# Antibody substitutions at the strand face of HPr

The binder, an antibody Fv, covered a face of β-strands and adjoining loops on HPr, a phosphocarrier of the bacterial sugar phosphotransferase system (PTS), here from Eubacteriales. All structures and outcomes came from computational prediction, and none was confirmed by experiment.

Target sequence: MLKKTYLINLSNINDLQNFVNDLNNMVVSDVDAMVGRYTIDAKSVLGMMSICNKNITVGIHSCSSYDFQCFKNICEKYEVTE

Starting design: VH: QVQLQESGPGLVKPSETLSLTCTVSGGSISSDDYSWGWIRQPPGKGLEWIGSIEDDGRARYNPSLKSRVTISVDTSKNQFSLKMNSMTAADTAVYYCARLDLGYSDGDSRYPIGYFDYWGQGTLVTVSS VL: QSALTQPPSVSGAPGQRVAISCTGSSADVGGGQAVHWYQQLPRTAPKLLIYGSSNRASGVPDRFSGSQSGTSASLVITGLQPEDEADYFCQSLILSTLRQVFGTGTKVTVL

This is the structural model for those sequences.
Amino acid sequence: MLKKTYLINLSNINDLQNFVNDLNNMVVSDVDAMVGRYTIDAKSVLGMMSICNKNITVGIHSCSSYDFQCFKNICEKYEVTE
Amino acid sequence: QVQLQESGPGLVKPSETLSLTCTVSGGSISSDDYSWGWIRQPPGKGLEWIGSIEDDGRARYNPSLKSRVTISVDTSKNQFSLKMNSMTAADTAVYYCARLDLGYSDGDSRYPIGYFDYWGQGTLVTVSS
Amino acid sequence: QSALTQPPSVSGAPGQRVAISCTGSSADVGGGQAVHWYQQLPRTAPKLLIYGSSNRASGVPDRFSGSQSGTSASLVITGLQPEDEADYFCQSLILSTLRQVFGTGTKVTVL
């Protein structure tokens, strides 16, 4: 079953670092970041630096409900609502 | 099996506000997997996405309609609603509610997807004096 | 945004093959993203036919197939039957905003 993706924007390097650190600390499953045709490991600071201040779609691989809830809570801090 | 049912008035006067409700049965509106959408179709014409909403109240709207549209959700009633202000004859259409799967594919190639898997039967709204 | 263009109509005799194109206006709209297809029988709600460009929804006959290449997607009906006479809509996601866009629609006529 596909899990809901989130549209986020990491507007500066601090937000990007915090997002990546939170994923690494709290989320066991792999997380993809998707911008246009690119898919990047959302747990990699180096990979993620190229997408700062862009709208990106993030999605979690197969996971427990608990892991998804952690992912959701982290994503909601940066979610684009408009 | 999940079912969606639109309810509301079939006739609205020009300049007034349309209010429609979609009742979800056979499943919960609170879901990690789905969002809830409104789509309309003027008679003899194509489909136009109005907007969609998640169970926590976050909504996305068609930019061409955003200034006049509000979508809301009531999880305790398993319902979501559409309000559209300043109705004109051009807004005469069949209005559908539908369930949106807004996720992404698993496997070797990963990409975002978003499709409407269950639809209500639709309700005709006519704007006439 | 009129982002997905379909031919207004296509026709075929019973047993024939018809194809419906769905072409995006840019790489951000329709290009590279999944394209979904809906069948709308006269005076009924749309019904999901194909999702993720090529996956048939439950109960959809295998004479319906979908494909995608570049900025264009295609719905193919083989072995055309009278009950396939309907309107067909493609739909896709705008990646940068997660907003939905429907195609212009195609009427399939069975001769």

HC and LC mark the binder's heavy and light chains, numbered sequentially along each chain. Each trial was compared with the working design, the best obtained up to that point.

## Trial 1: HC D to Y at position 55; LC L to V at position 98

HC D55 grazed target K4, and LC L98 packed against target L7. Predicted affinity decreased sharply, and the starting design was kept. No reliable pose emerged, so neither the lost charge nor the shortened hydrophobic side chain could be singled out.

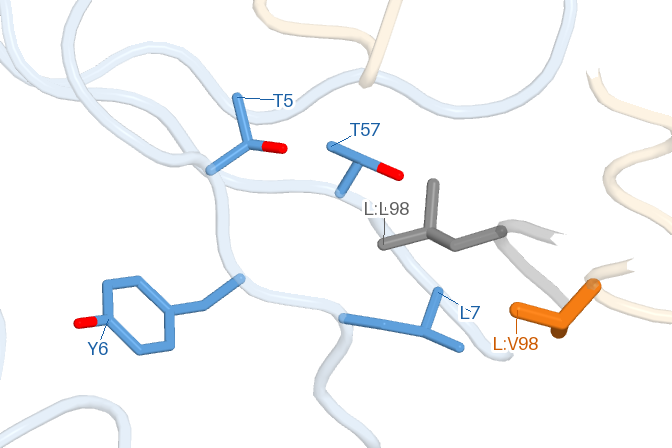
LC L to V at position 98 near target L7 and T57, with the old side chain gray, the new one orange and target residues blue. In every panel, a dashed line is a polar contact in that particular model; some don't hold up in repeat predictions, and the text doesn't count them.

## Trial 2: HC G to D at position 103, R to K at 110 and P to Q at 112

In CDR-H3, G103 brushed target K3 and T5, R110 formed a salt bridge with target D32, and P112 rested on target M34 and T57. The variant was predicted to bind far worse and was dropped. Its placement was uncertain, but replacing proline may have loosened the loop.

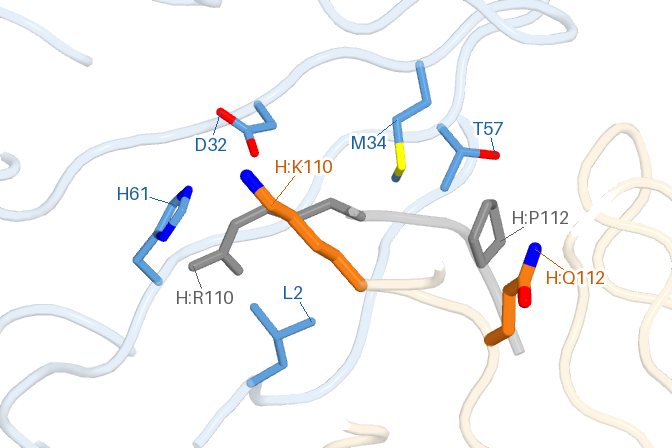
HC R to K at position 110 and P to Q at 112, near target D32, M34 and T57.

## Trial 3: HC G to V at position 103 and Y to H at 104

HC G103 made only slight contact, whereas HC Y104 packed against target T5, M34, G59 and I60 and hydrogen-bonded to the I60 backbone. Predicted binding improved, and this became the working design.

The pose shifted. HC V103 packed on target M34 and made a backbone hydrogen bond to target K3, while HC H104 had no stable contact. HC R110 gained packing on target M34 and G59, and HC S31 lost its hydrogen bond to target K4. Valine and the repositioned arginine may together have compensated for the tyrosine.

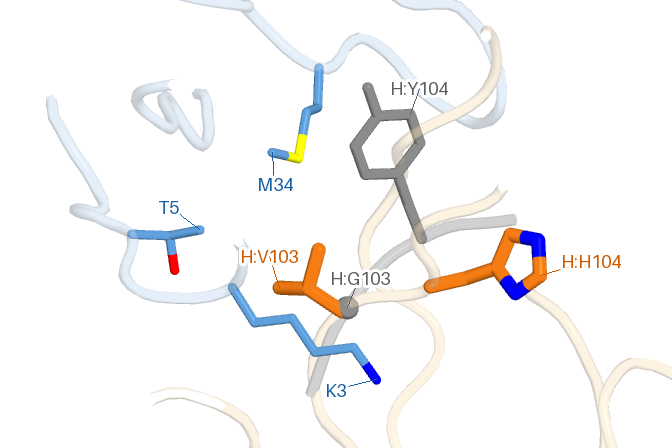
HC G to V at position 103 and Y to H at 104, near target K3, T5 and M34.

## Trial 4: HC D to S at position 32, Y to D at 111 and P to F at 112

HC D32 packed on target M1 and hydrogen-bonded to its backbone, HC Y111 lay against target R37, and HC P112 covered target M34 and T57. The result, a much poorer predicted binder, was discarded. With three contacts altered and no dependable pose, the cause remained open.

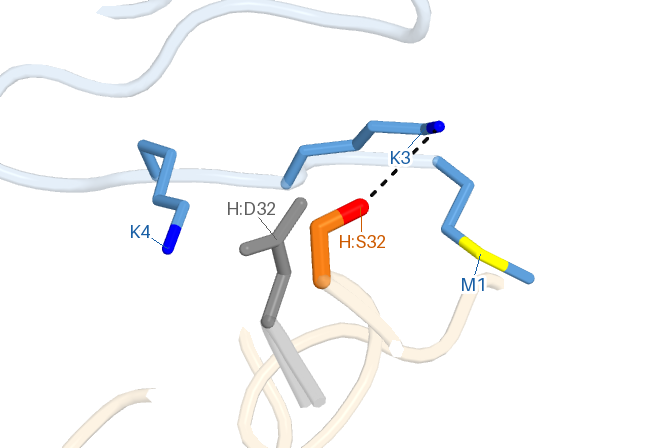
HC D to S at position 32, near target M1, K3 and K4.

## Trial 5: LC L to M at position 95 and L to Q at 98

In CDR-L3, L95 skimmed target L7 and G36, and L98 packed on target L7. Predicted binding was greatly reduced, leaving the working design unchanged. The complex could not be modelled confidently, though a polar amide plausibly made a poor partner for the target's leucine.

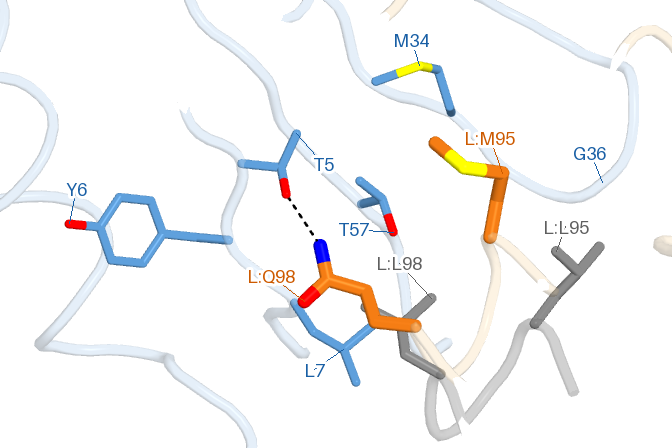
LC L to M at position 95 and L to Q at 98, near target L7 and G36.

## Trial 6: HC D to G at position 101; LC G to P at 31 and L to F at 98

HC D101 paired with the charge of target K3, LC G31 had no lasting contact, and LC L98 touched target L7. This combination was expected to hurt badly and was set aside. No pose was trustworthy. Removing a salt bridge, altering loop flexibility or adding bulk could each have contributed.

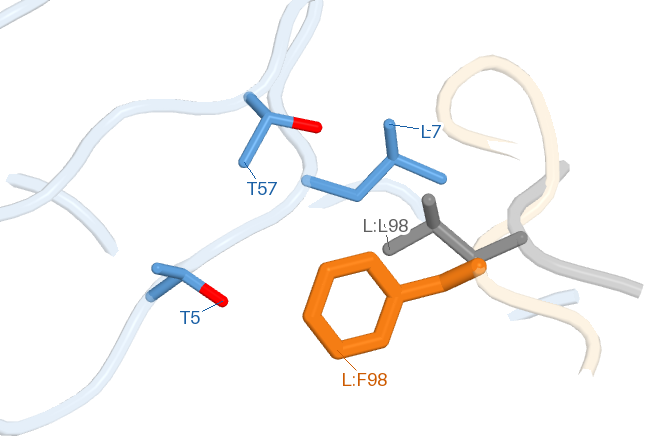
LC L to F at position 98, near target T5, L7 and T57.

## Trial 7: HC P to I at position 112; LC L to I at 98 and R to H at 99

HC P112 sat on target M34 and T57, LC L98 met target L7, and LC R99 formed a salt bridge with target E82. Predicted affinity fell steeply, and the substitutions were rejected. The pose was unresolved. Isoleucine kept both packing sites nonpolar, so shape or the lost charge may have mattered.

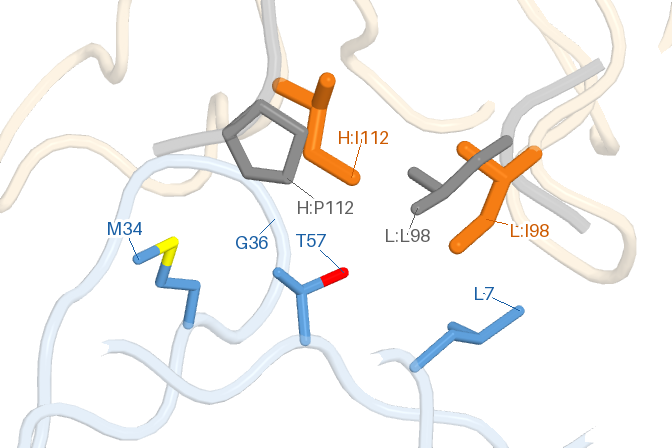
HC P to I at position 112 and LC L to I at 98, near target L7, M34 and T57.

## Trial 8: HC R to T at position 110; LC G to L at 52 and S to T at 53

HC R110 packed on target D32, M34 and G59, formed a salt bridge with D32, and hydrogen-bonded with target L2, T39, G59 and I60. LC G52 grazed target R37, to which LC S53 hydrogen-bonded. The variant was predicted to bind much worse and was not kept. No credible pose resulted, and threonine was probably too short to span the same surface.

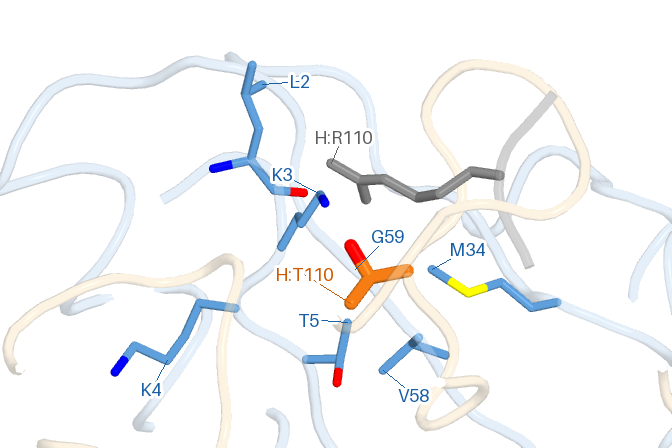
HC R to T at position 110, near target L2, M34 and G59.

## Trial 9: HC D to S at position 55; LC G to E at position 32

HC D55 by now formed a salt bridge with target K4, while LC G32 lay at the edge of target R37. A large decrease in predicted affinity ruled out the pair. The binding mode was uncertain, but as in trial 1, losing the acid near K4 may have been costly.

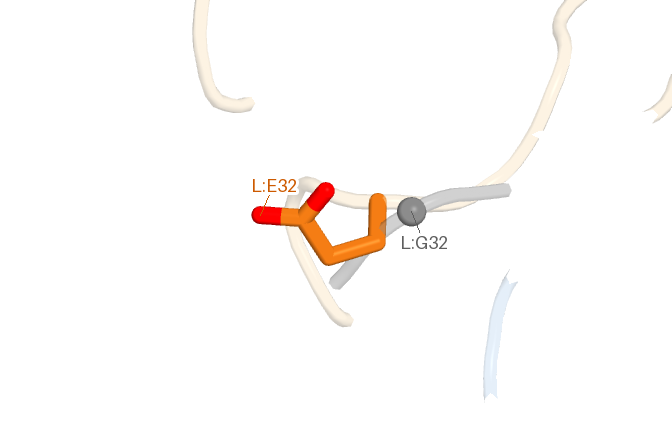
LC G to E at position 32, with no target residue close enough to be drawn.

## Trial 10: HC V to G at position 103 and S to G at 109; LC A to S at 34

HC V103 contacted target K3 and M34. HC S109 brushed target R37 and T39, and LC A34 also brushed R37. This was a far poorer predicted binder and went no further. No firm pose was found. The glycines may have left CDR-H3 too flexible while removing the valine's packing.

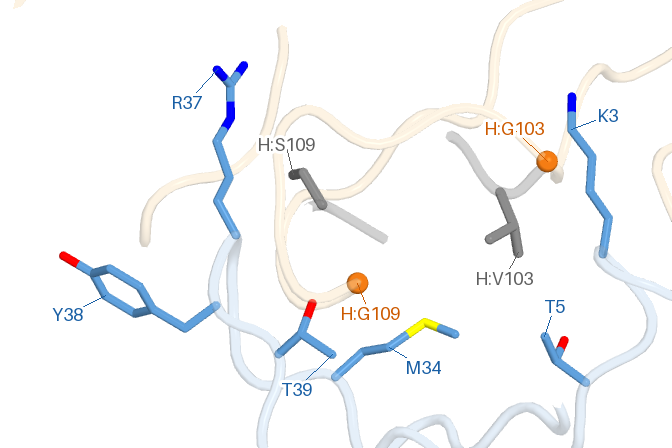
HC V to G at position 103 and S to G at 109, near target K3, M34, R37 and T39.

## Trial 11: LC G to Q at position 32 and L to F at 95

LC G32 scarcely reached target R37, and LC L95 only skimmed target L7 and G36. Predicted affinity increased, and both substitutions entered the working design.

LC Q32 packed on target R37 and made a backbone hydrogen bond to it, and LC F95 packed on target G36. HC R110 traded its packing on target M34 and G59 for L2. Glycine leaves backbone exposed for a flat ring to cover, so fuller contact with this loop probably helped, although the two effects were not separated.

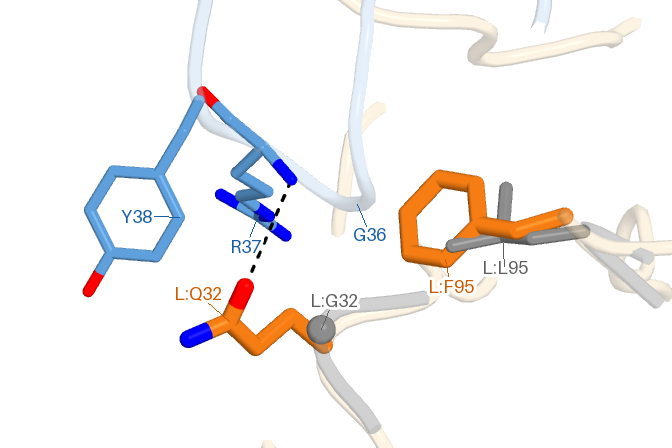
LC G to Q at position 32 and L to F at 95, near target G36, R37 and Y38.

## Trial 12: HC Y to F at position 111; LC F to Y at position 95

HC Y111 lay against target R37, and LC F95 against target G36. Although only hydroxyl groups changed, predicted binding was severely reduced and the working design stood. No pose was secure. One hydroxyl may have been needed near the arginine, or the other poorly accommodated near the glycine.

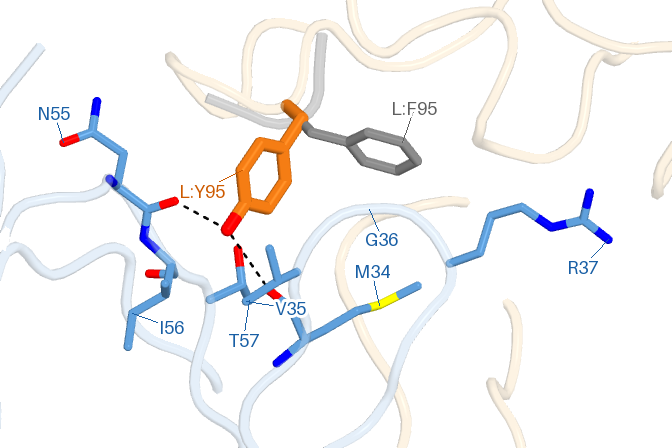
LC F to Y at position 95, near target V35, G36 and R37.

## Trial 13: HC R to V at position 110 and Y to D at 111

HC R110 contacted target L2, D32 and T39, while HC Y111 packed on target R37. The pair was expected to hurt considerably and was abandoned. Placement was unreliable, but the smaller residues probably sacrificed packing that an acid near R37 could not repay.

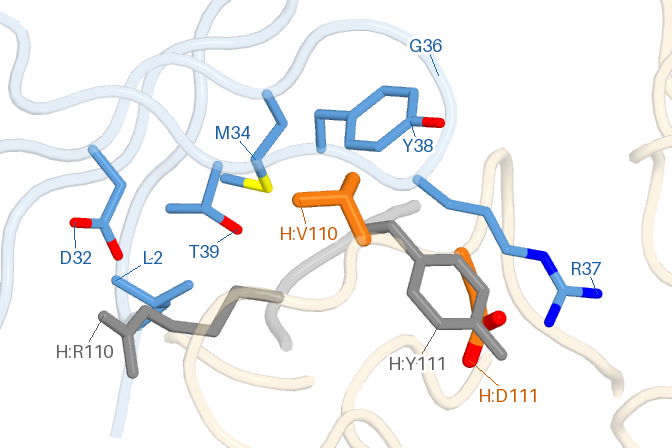
HC R to V at position 110 and Y to D at 111, near target L2, D32 and R37.

## Trial 14: HC S to L at position 109 and Y to K at 111

HC S109 lightly touched target R37 and T39, beside the packing of HC Y111 on R37. Predicted affinity dropped markedly, so neither substitution was retained. There was no convincing pose. Losing the tyrosine was again a possible cause, perhaps compounded by repulsion between lysine and R37.

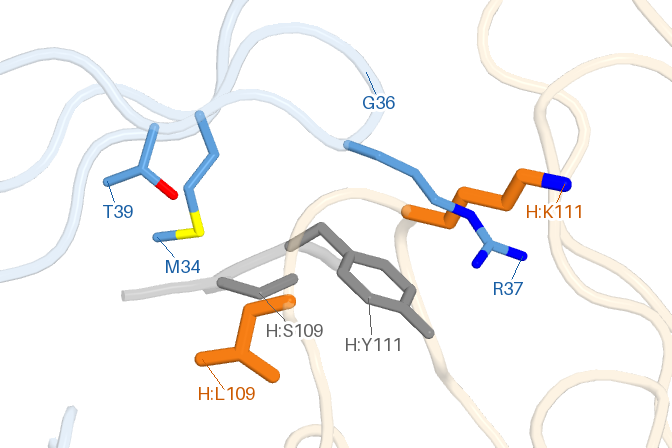
HC S to L at position 109 and Y to K at 111, near target R37 and T39.

## Trial 15: HC D to E at position 33 and R to Y at 110; LC Q to E at 33

HC D33 grazed target M1, L2 and K3, and LC Q33 grazed target R37. HC R110 packed on target L2 and D32, with a salt bridge to D32 and a backbone hydrogen bond to target T39. The variant was predicted to bind better and became the working design.

HC Y110 gave up the salt bridge, kept the T39 bond and packed on target L2, M34 and H61. LC R99 gained a hydrogen bond to the backbone of target E82. The glutamates touched only lightly, HC E33 at target K3 and LC E33 at target R37. Broad aromatic packing and favorable charge were both plausible contributors.

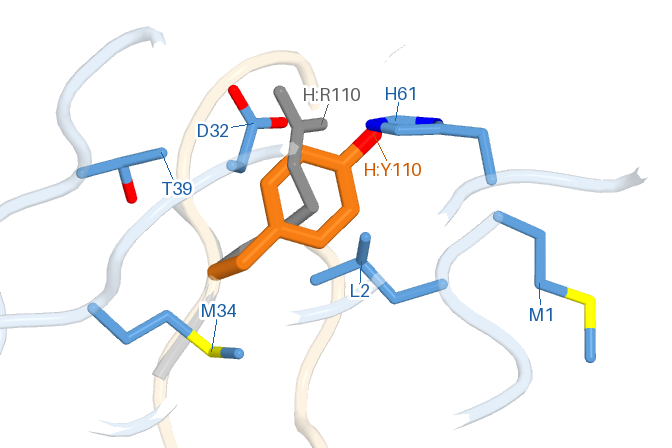
HC R to Y at position 110, near target L2, M34, T39 and H61.

## Trial 16: HC S to T at position 31; LC E to K at position 33

HC S31 brushed target K3, and LC E33 brushed target R37. Predicted binding was much reduced, and the variant was rejected.

HC T31 made no stable contact, and LC K33 packed against target R37, bringing like charges together. HC E33 and V103 gained packing on target K3 and M34, respectively, while HC D32 lost packing on K3 and HC P112 on target T57. Repulsion was a plausible but unproven explanation.

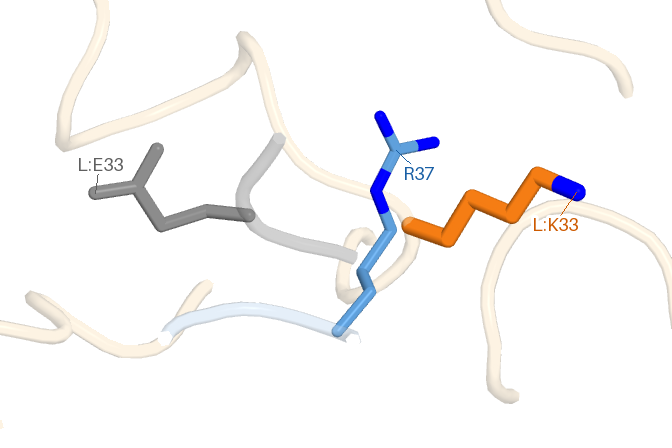
LC E to K at position 33, beside target R37.

## What the predictions favor

The best design came from trial 15 and carried HC E33, V103, H104 and Y110 with LC Q32, E33 and F95. It was predicted to bind far better than the start, with moderate confidence in its interface.

Final design: VH: QVQLQESGPGLVKPSETLSLTCTVSGGSISSDEYSWGWIRQPPGKGLEWIGSIEDDGRARYNPSLKSRVTISVDTSKNQFSLKMNSMTAADTAVYYCARLDLVHSDGDSYYPIGYFDYWGQGTLVTVSS VL: QSALTQPPSVSGAPGQRVAISCTGSSADVGGQEAVHWYQQLPRTAPKLLIYGSSNRASGVPDRFSGSQSGTSASLVITGLQPEDEADYFCQSLIFSTLRQVFGTGTKVTVL

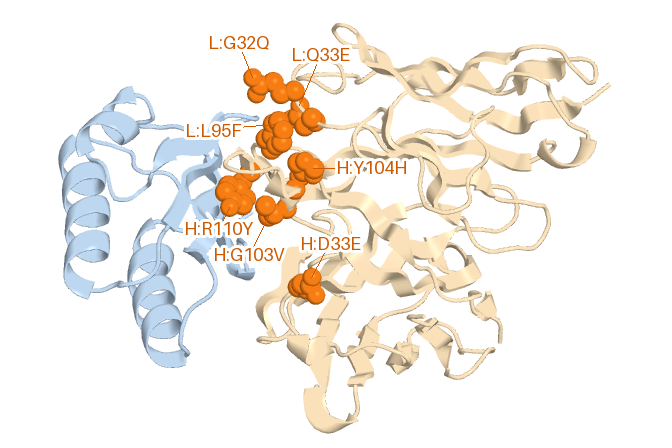
The final complex, with the target pale blue, the binder pale orange and side chains differing from the start as orange spheres.

Because substitutions always came in groups, preferences at single positions remained inferences. On the strand face, the predictions favored nonpolar and aromatic packing: HC V103 on target L2, HC Y110 on target L2, M34 and H61, HC P112 on target M34 and T57, and LC L98 on target L7. At the loop, they favored LC F95 over target G36, with HC Y111 and LC Q32 hydrogen-bonding to target R37.

Acidic HC D32 and D55 suited target K3 and K4. Hydrogen bonds from HC R58 to target T5, HC Y110 to target T39, LC S96 to target N55 and LC R99 to target E82 completed the interface.

The predictions argued against lysine near target R37, small side chains at HC 110, and replacing HC D55, HC Y111, HC P112 or LC L98. Every variant that altered one of those four residues, even conservatively, was predicted to bind far worse.